Antibody Fv design against a Burkholderiales carboxypeptidase regulatory-like domain-containing protein

The target is a carboxypeptidase regulatory-like domain-containing protein from Burkholderiales, and the sequence used may be one domain of it. The site is a largely polar patch of strands and adjoining loops.

Target sequence: MTARLQTRWIAGLTGWALMLATAQACGAEHAALPAEKTSHGISYLSGGVGLDESTALKAARKDYSLDIETFQSANGKNEYTAAVPLTVTRSNGEVVFEAPTDGPFTLLRLPPGTYVVKASHQGQTQQRQVQVGTGLGAKASFVFKPGS

Starting antibody Fv: VH: EVQLQESGPSLVKPSQTLSLTCSVTGDSVSSASWSWIRKFPGNKLEYMGYISSTGSTEYHPSLKSRISITRDTSKNQHYLQLSSVTTEDTATYYCANWSLEYWGEGTLVTVSA VL: DIVLTQSPATLSVTPGDSVSLSCRASQSIENQLHWYQQKSHESPRLLIKYATTRFSGIPSRFSGSGSGTDFTLSINSVETEDFGMYFCQQSYESDYTFGGGTKLEIK

Numbering is sequential along each chain, and binder residues are labelled heavy or light. Every structure and binding outcome here comes from computation rather than experiment.

At the start, the heavy chain meets the target loop from N92 to V95 and the strand residues V116 and K118. The light chain follows the target strand from T125 to Q129. Each trial mutates the working design, meaning the best so far, and is compared with it.

In trial 1, the heavy S53Y variant is predicted to bind far less tightly than the working design. The CDR-H2 serine rests against target E94 and hydrogen bonds to the V95 backbone. With tyrosine, no reliable bound structure emerges, which suggests that the ring is too large for this close approach.

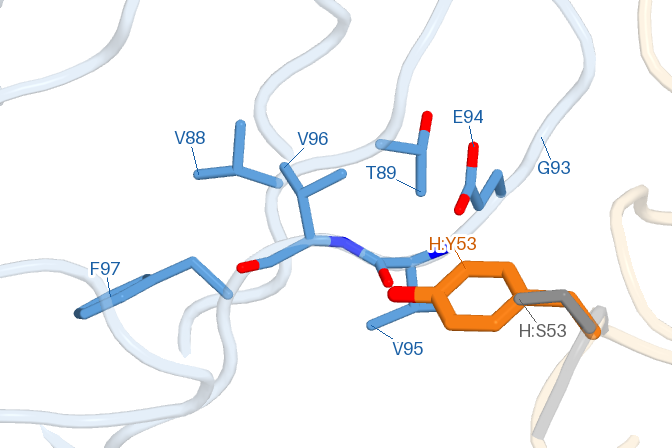
Heavy S53Y is overlaid on the earlier pose near target E94 and V95, with the old side chain gray, the new one orange and target residues blue. These views use one predicted model apiece and draw its polar contacts as dashes; the text follows the consensus of the predictions, so the two can differ.

Trial 2 examines light S94G, and predicted binding is greatly diminished. The CDR-L3 serine lies against target T125, and their backbones share a hydrogen bond. The variant cannot be placed with confidence. Glycine keeps those backbone groups, so the likely cost is lost side-chain contact or a looser loop.

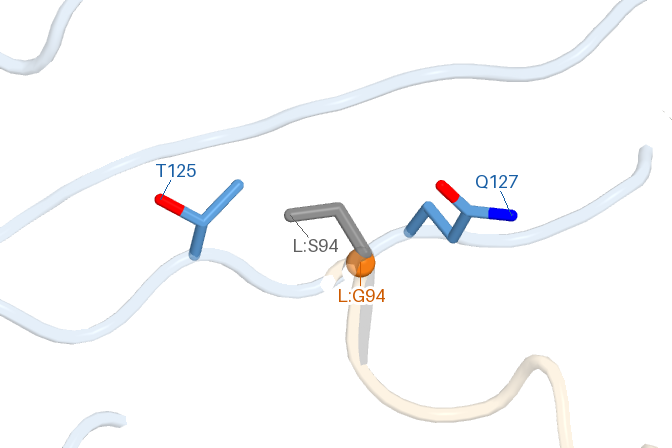
Light S94G is overlaid on the earlier pose beside target T125 and Q127.

The predicted consequence of heavy S99Q in trial 3 is strengthened binding. The CDR-H3 serine only grazes target S91, whereas glutamine hydrogen bonds to its backbone. The longer side chain apparently brings a polar group within reach. The mutation is carried forward.

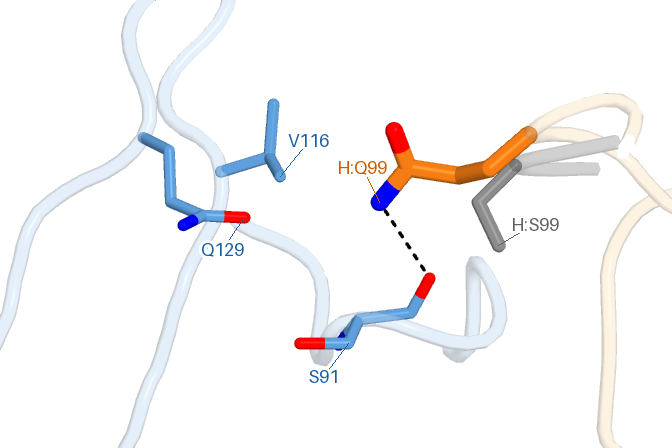
Heavy S99Q is shown with target S91, V116 and Q129.

In trial 4, the binder bearing heavy W98F and light Y92F is expected to engage the target more tightly than the working design does. Heavy W98 contacts target G93 and V116, and the smaller phenylalanine adds N92 and K118, perhaps by seating better between loop and strand. Light F92 gives up the tyrosine's hydrogen bond to target R128, but keeps its packing against Q126 and R128 and its backbone pairing with Q127. Heavy Q99 also gains a hydrogen bond to target Q129. Both mutations are kept, though neither can be credited alone.

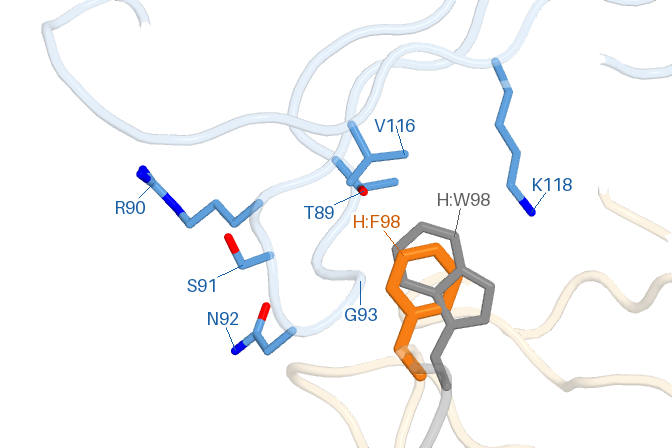
Heavy W98F is shown among target N92, G93, V116 and K118.

Taken together in trial 5, heavy S31D, S33V and S52T are predicted to bind far less tightly, and no dependable complex results. Heavy S31 and S52 hardly reach the target, but heavy S33 sits against target G93 and hydrogen bonds to the backbones of N92 and G93. Branched, nonpolar valine is therefore the main suspect, although its effect is not isolated.

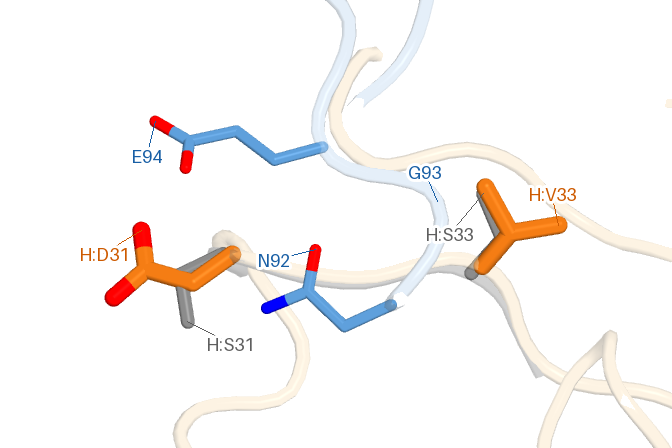
Heavy S33V and S31D are overlaid on the earlier pose by target N92, G93 and E94.

Trial 6 examines light F92L, which diminishes modelled binding. The backbone hydrogen bond with target Q127 survives, but packing against Q126 and R128 is lost. A flat ring probably covers these long side chains better than leucine can.

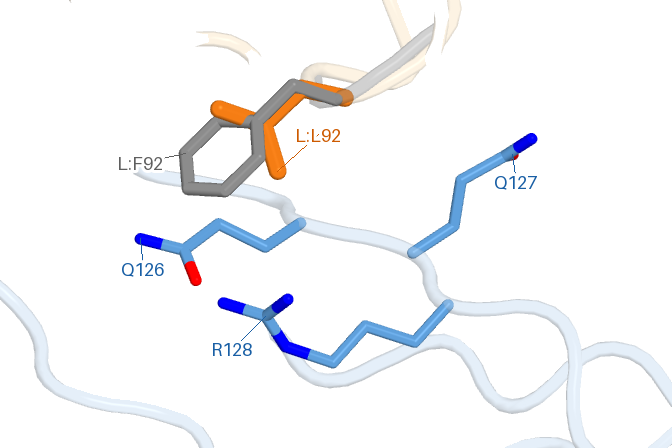
Light F92L is shown beside target Q126, Q127 and R128.

The computed consequence of heavy S31D in trial 7 is weakened binding. Serine and aspartate both merely brush target N92 and E94, so the contacts do not explain the result, though repulsion from E94 is possible. The loss is smaller than in trial 5, implying that the other mutations there add to the damage.

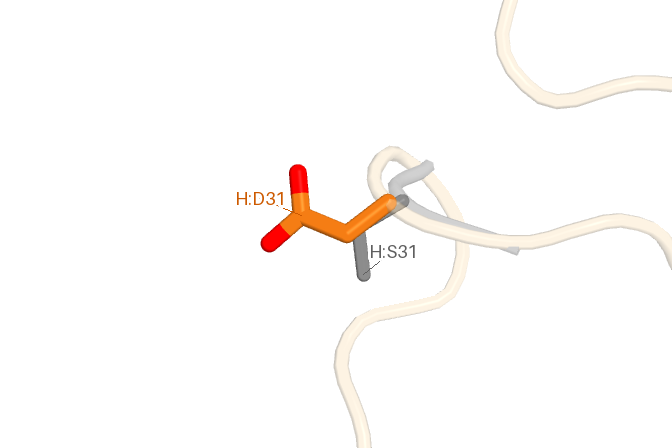
Heavy S31D is shown with no target residue near enough to draw.

In trial 8, the binder bearing heavy Q99T and light Q27D is predicted to engage the target far less tightly. Heavy Q99 hydrogen bonds to target Q129 and the S91 backbone, and light Q27 to target K145. The variant's placement is uncertain. Both replacements are shorter and may fail to reach, even though aspartate complements the lysine's charge.

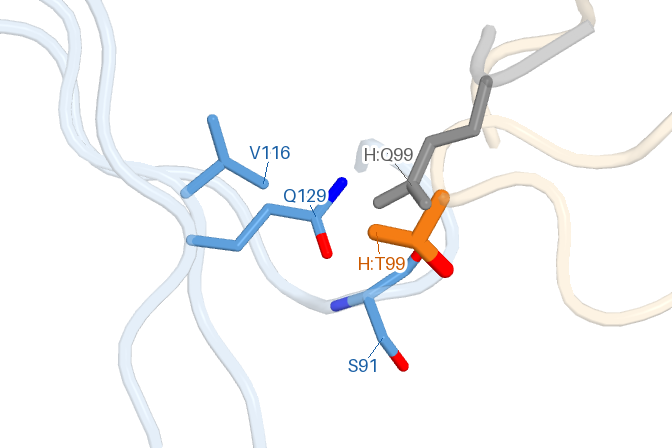
Heavy Q99T is shown with target S91, V116 and Q129.

In trial 9, the variant with heavy S31H and S53Y is expected to bind far less tightly, and it has no convincing bound structure. Heavy S31 is peripheral, while heavy S53 contacts target E94 and V95. Given trial 1, the tyrosine could account for the loss, leaving the histidine's effect unknown.

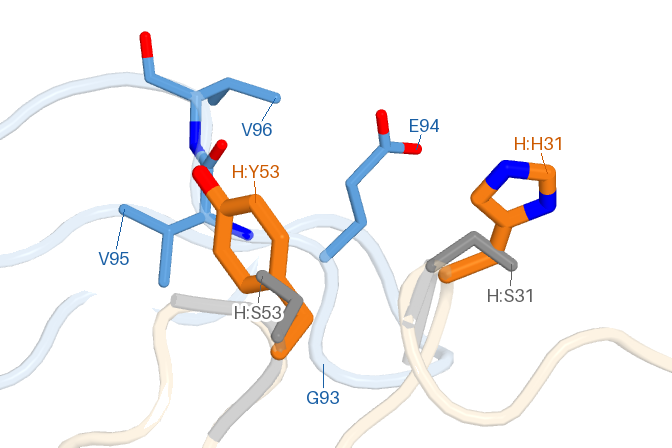
Heavy S53Y and S31H are overlaid on the earlier pose near target G93, E94 and V95.

Trial 10 examines heavy S31G with light F92A, and computed binding is sharply diminished, with no reliable placement. Heavy S31 has little contact to lose, but alanine removes the light chain's ring from target Q126 and R128. That seems the likelier cause, although this pair cannot establish it.

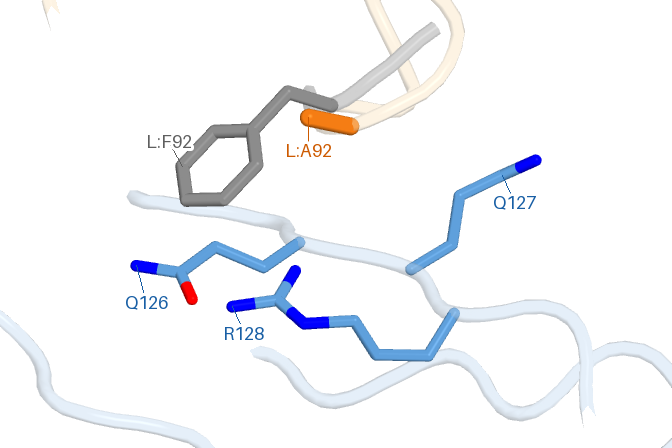
Light F92A is shown beside target Q126, Q127 and R128.

The predicted consequence of heavy A32S, T54L and F98R in trial 11 is greatly weakened binding. Heavy A32 lies against target N92, heavy T54 against V95, and heavy F98 spans loop and strand. The new contacts cannot be read with confidence. Arginine would replace a ring with a positive charge near target K118, a plausible penalty, but any of the mutations may contribute.

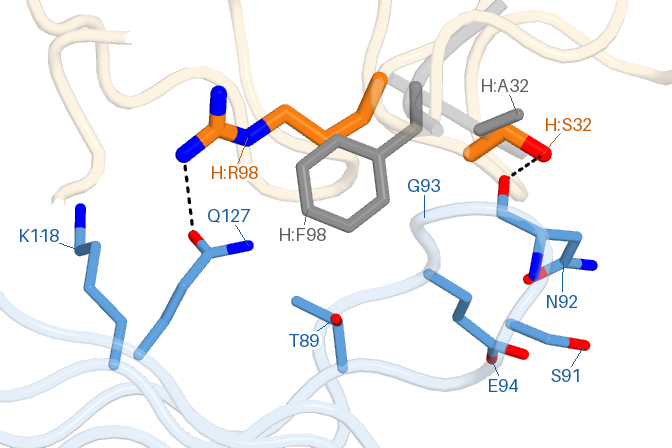
Heavy F98R and A32S are shown with target N92, G93 and K118.

In trial 12, the binder bearing light S94G is again predicted to engage the target far less tightly, now against the updated working design. Serine still pairs with target T125, and glycine again leaves the complex uncertain. The gains made elsewhere do not appear to compensate.

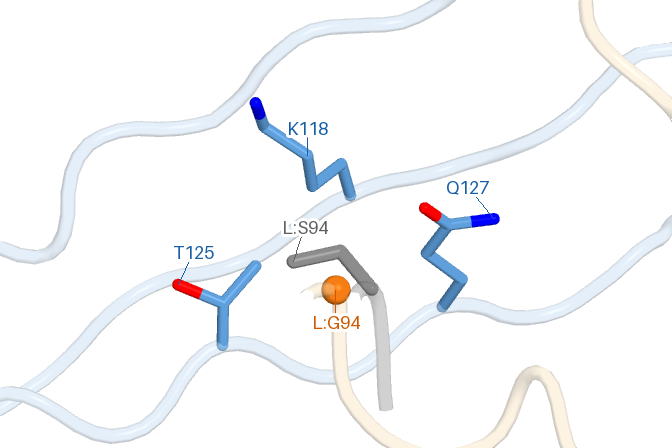
Light S94G is shown near target K118, T125 and Q127.

In trial 13, the variant combining light Q32E, L33F and D95Q is predicted to bind more tightly. Light Q32 hydrogen bonds to the backbone of target Q127, whereas glutamate bonds to the Q129 backbone and lies against R128, whose positive charge should suit it. Light positions 33 and 95 make no consistent target contact before or after, though they could influence loop shape. Heavy Q99 gains packing against target S91, while heavy E58 loses its salt bridge to target K118. The contributions cannot be separated, and all three mutations are carried forward.

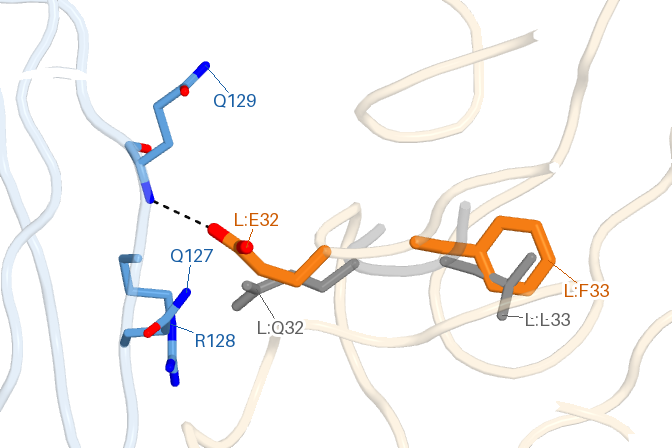
Light Q32E and L33F are shown with target Q127, R128 and Q129.

Trial 14 examines heavy Y50H with heavy F98L, and modelled binding is greatly diminished. Histidine preserves the hydrogen bond to target K118, but leucine only skims G93, where phenylalanine contacts N92, G93, V116 and K118. Heavy Q99 also loses its bond to target Q129, and light Y96 its packing against Q127. The heavy E58 salt bridge returns without rescuing the design, suggesting that the aromatic packing matters more.

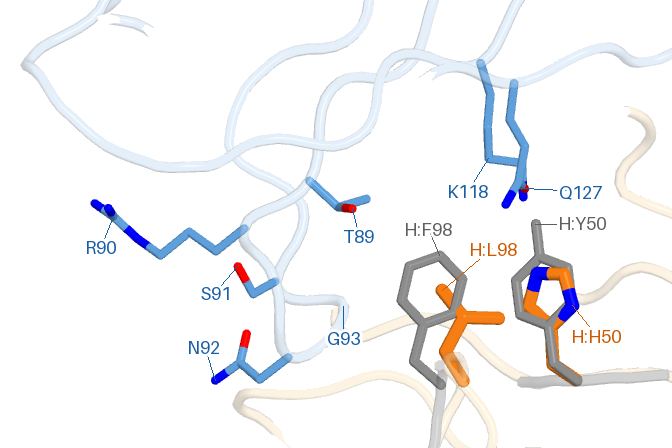
Heavy F98L and Y50H are shown among target N92, G93, K118 and Q127.

The expected consequence of heavy S53D with light F92L and S94R in trial 15 is greatly weakened binding, with no trustworthy pose. The original residues contact target V95 and the strand from T125 to R128. Leucine is already unfavorable alone in trial 6. Aspartate near target E94 and a bulky arginine at target T125 may add repulsion and crowding.

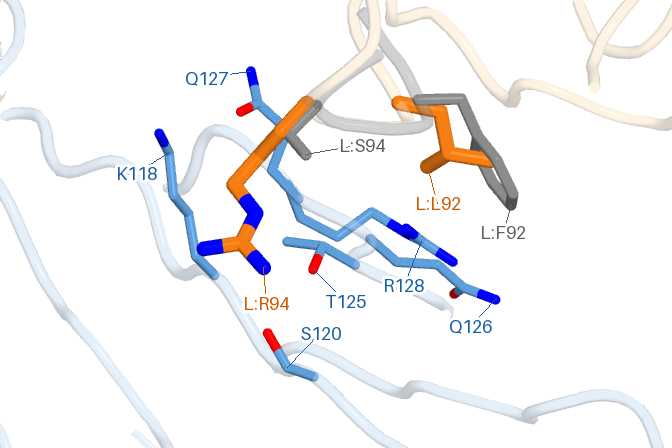
Light S94R and F92L are overlaid on the earlier pose along target T125 to R128.

In trial 16, the binder bearing light F92A is predicted to engage the target far less tightly. Without the ring against target Q126 and R128, the binder cannot be placed reliably. Alanine's large loss, beside leucine's more moderate one, suggests that side-chain packing supports the backbone pairing with target Q127.

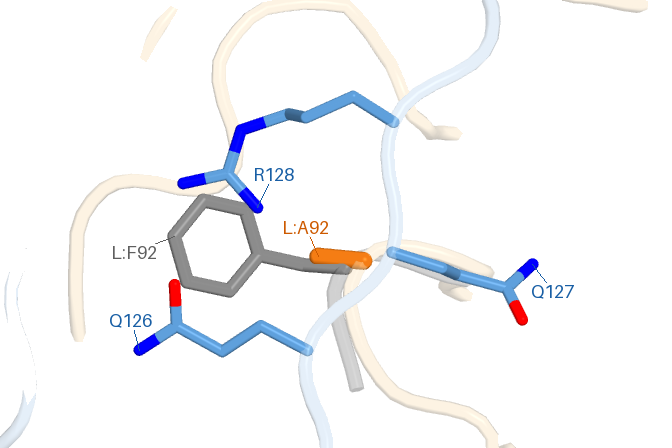
Light F92A is overlaid on the earlier pose beside target Q126, Q127 and R128.

In trial 17, the variant with heavy F98V and light Y50G is expected to bind far less tightly, and its contacts are uncertain. It lacks both the ring spanning the target's loop and strand and the CDR-L2 tyrosine that rests against and hydrogen bonds to target Q129. Either loss could be responsible.

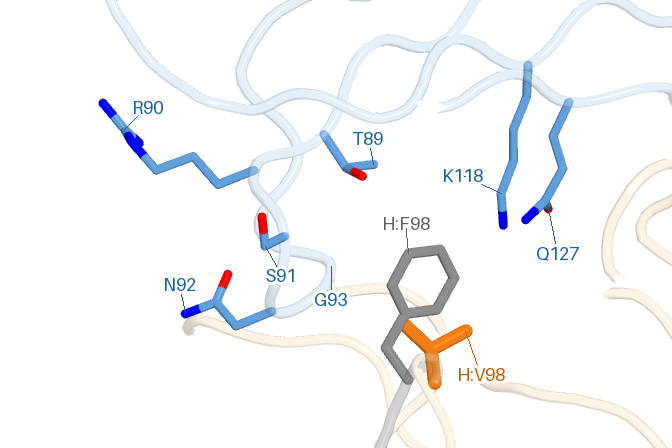
Heavy F98V is shown with target N92, G93 and K118.

The best design overall comes from trial 13 and is predicted to bind far better than the start, with a confidently modelled interface. It carries heavy W98F and S99Q, and light Q32E, L33F, Y92F and D95Q.

Final design: VH: EVQLQESGPSLVKPSQTLSLTCSVTGDSVSSASWSWIRKFPGNKLEYMGYISSTGSTEYHPSLKSRISITRDTSKNQHYLQLSSVTTEDTATYYCANFQLEYWGEGTLVTVSA VL: DIVLTQSPATLSVTPGDSVSLSCRASQSIENEFHWYQQKSHESPRLLIKYATTRFSGIPSRFSGSGSGTDFTLSINSVETEDFGMYFCQQSFESQYTFGGGTKLEIK

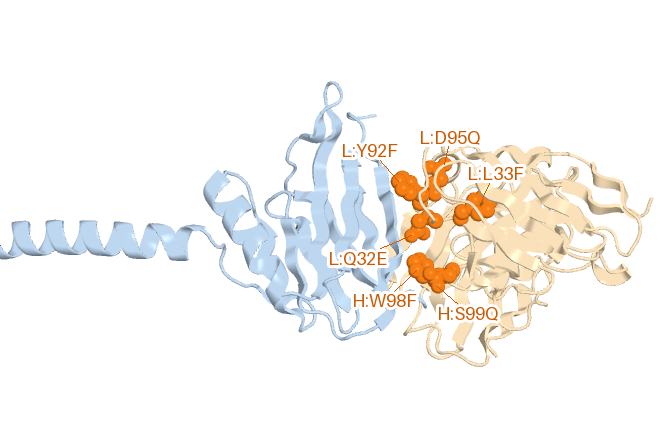
The final complex shows the target in pale blue, the binder in pale orange and the side chains that differ from the start as orange spheres.

The predictions favor aromatic packing surrounded by hydrogen bonds to the target's backbone. On the heavy chain, they favor phenylalanine at 98 between target G93 and V116, a long polar glutamine at 99 reaching target S91 and Q129, and small serines at 33 and 53 against the target loop. On the light chain, they favor a ring at 92 over target Q126 and R128, serine at 94 beside target T125, glutamates at 30 and 32 near target R128, and tyrosine at 50 on target Q129. Single mutations support the preferences at heavy 53 and 99 and light 92 and 94, while the rest depend on combined mutations or modelled contacts. The predictions argue against bulk at heavy 53, aspartate at heavy 31, glycine at light 94, and removing the ring at light 92 or, less certainly, heavy 98.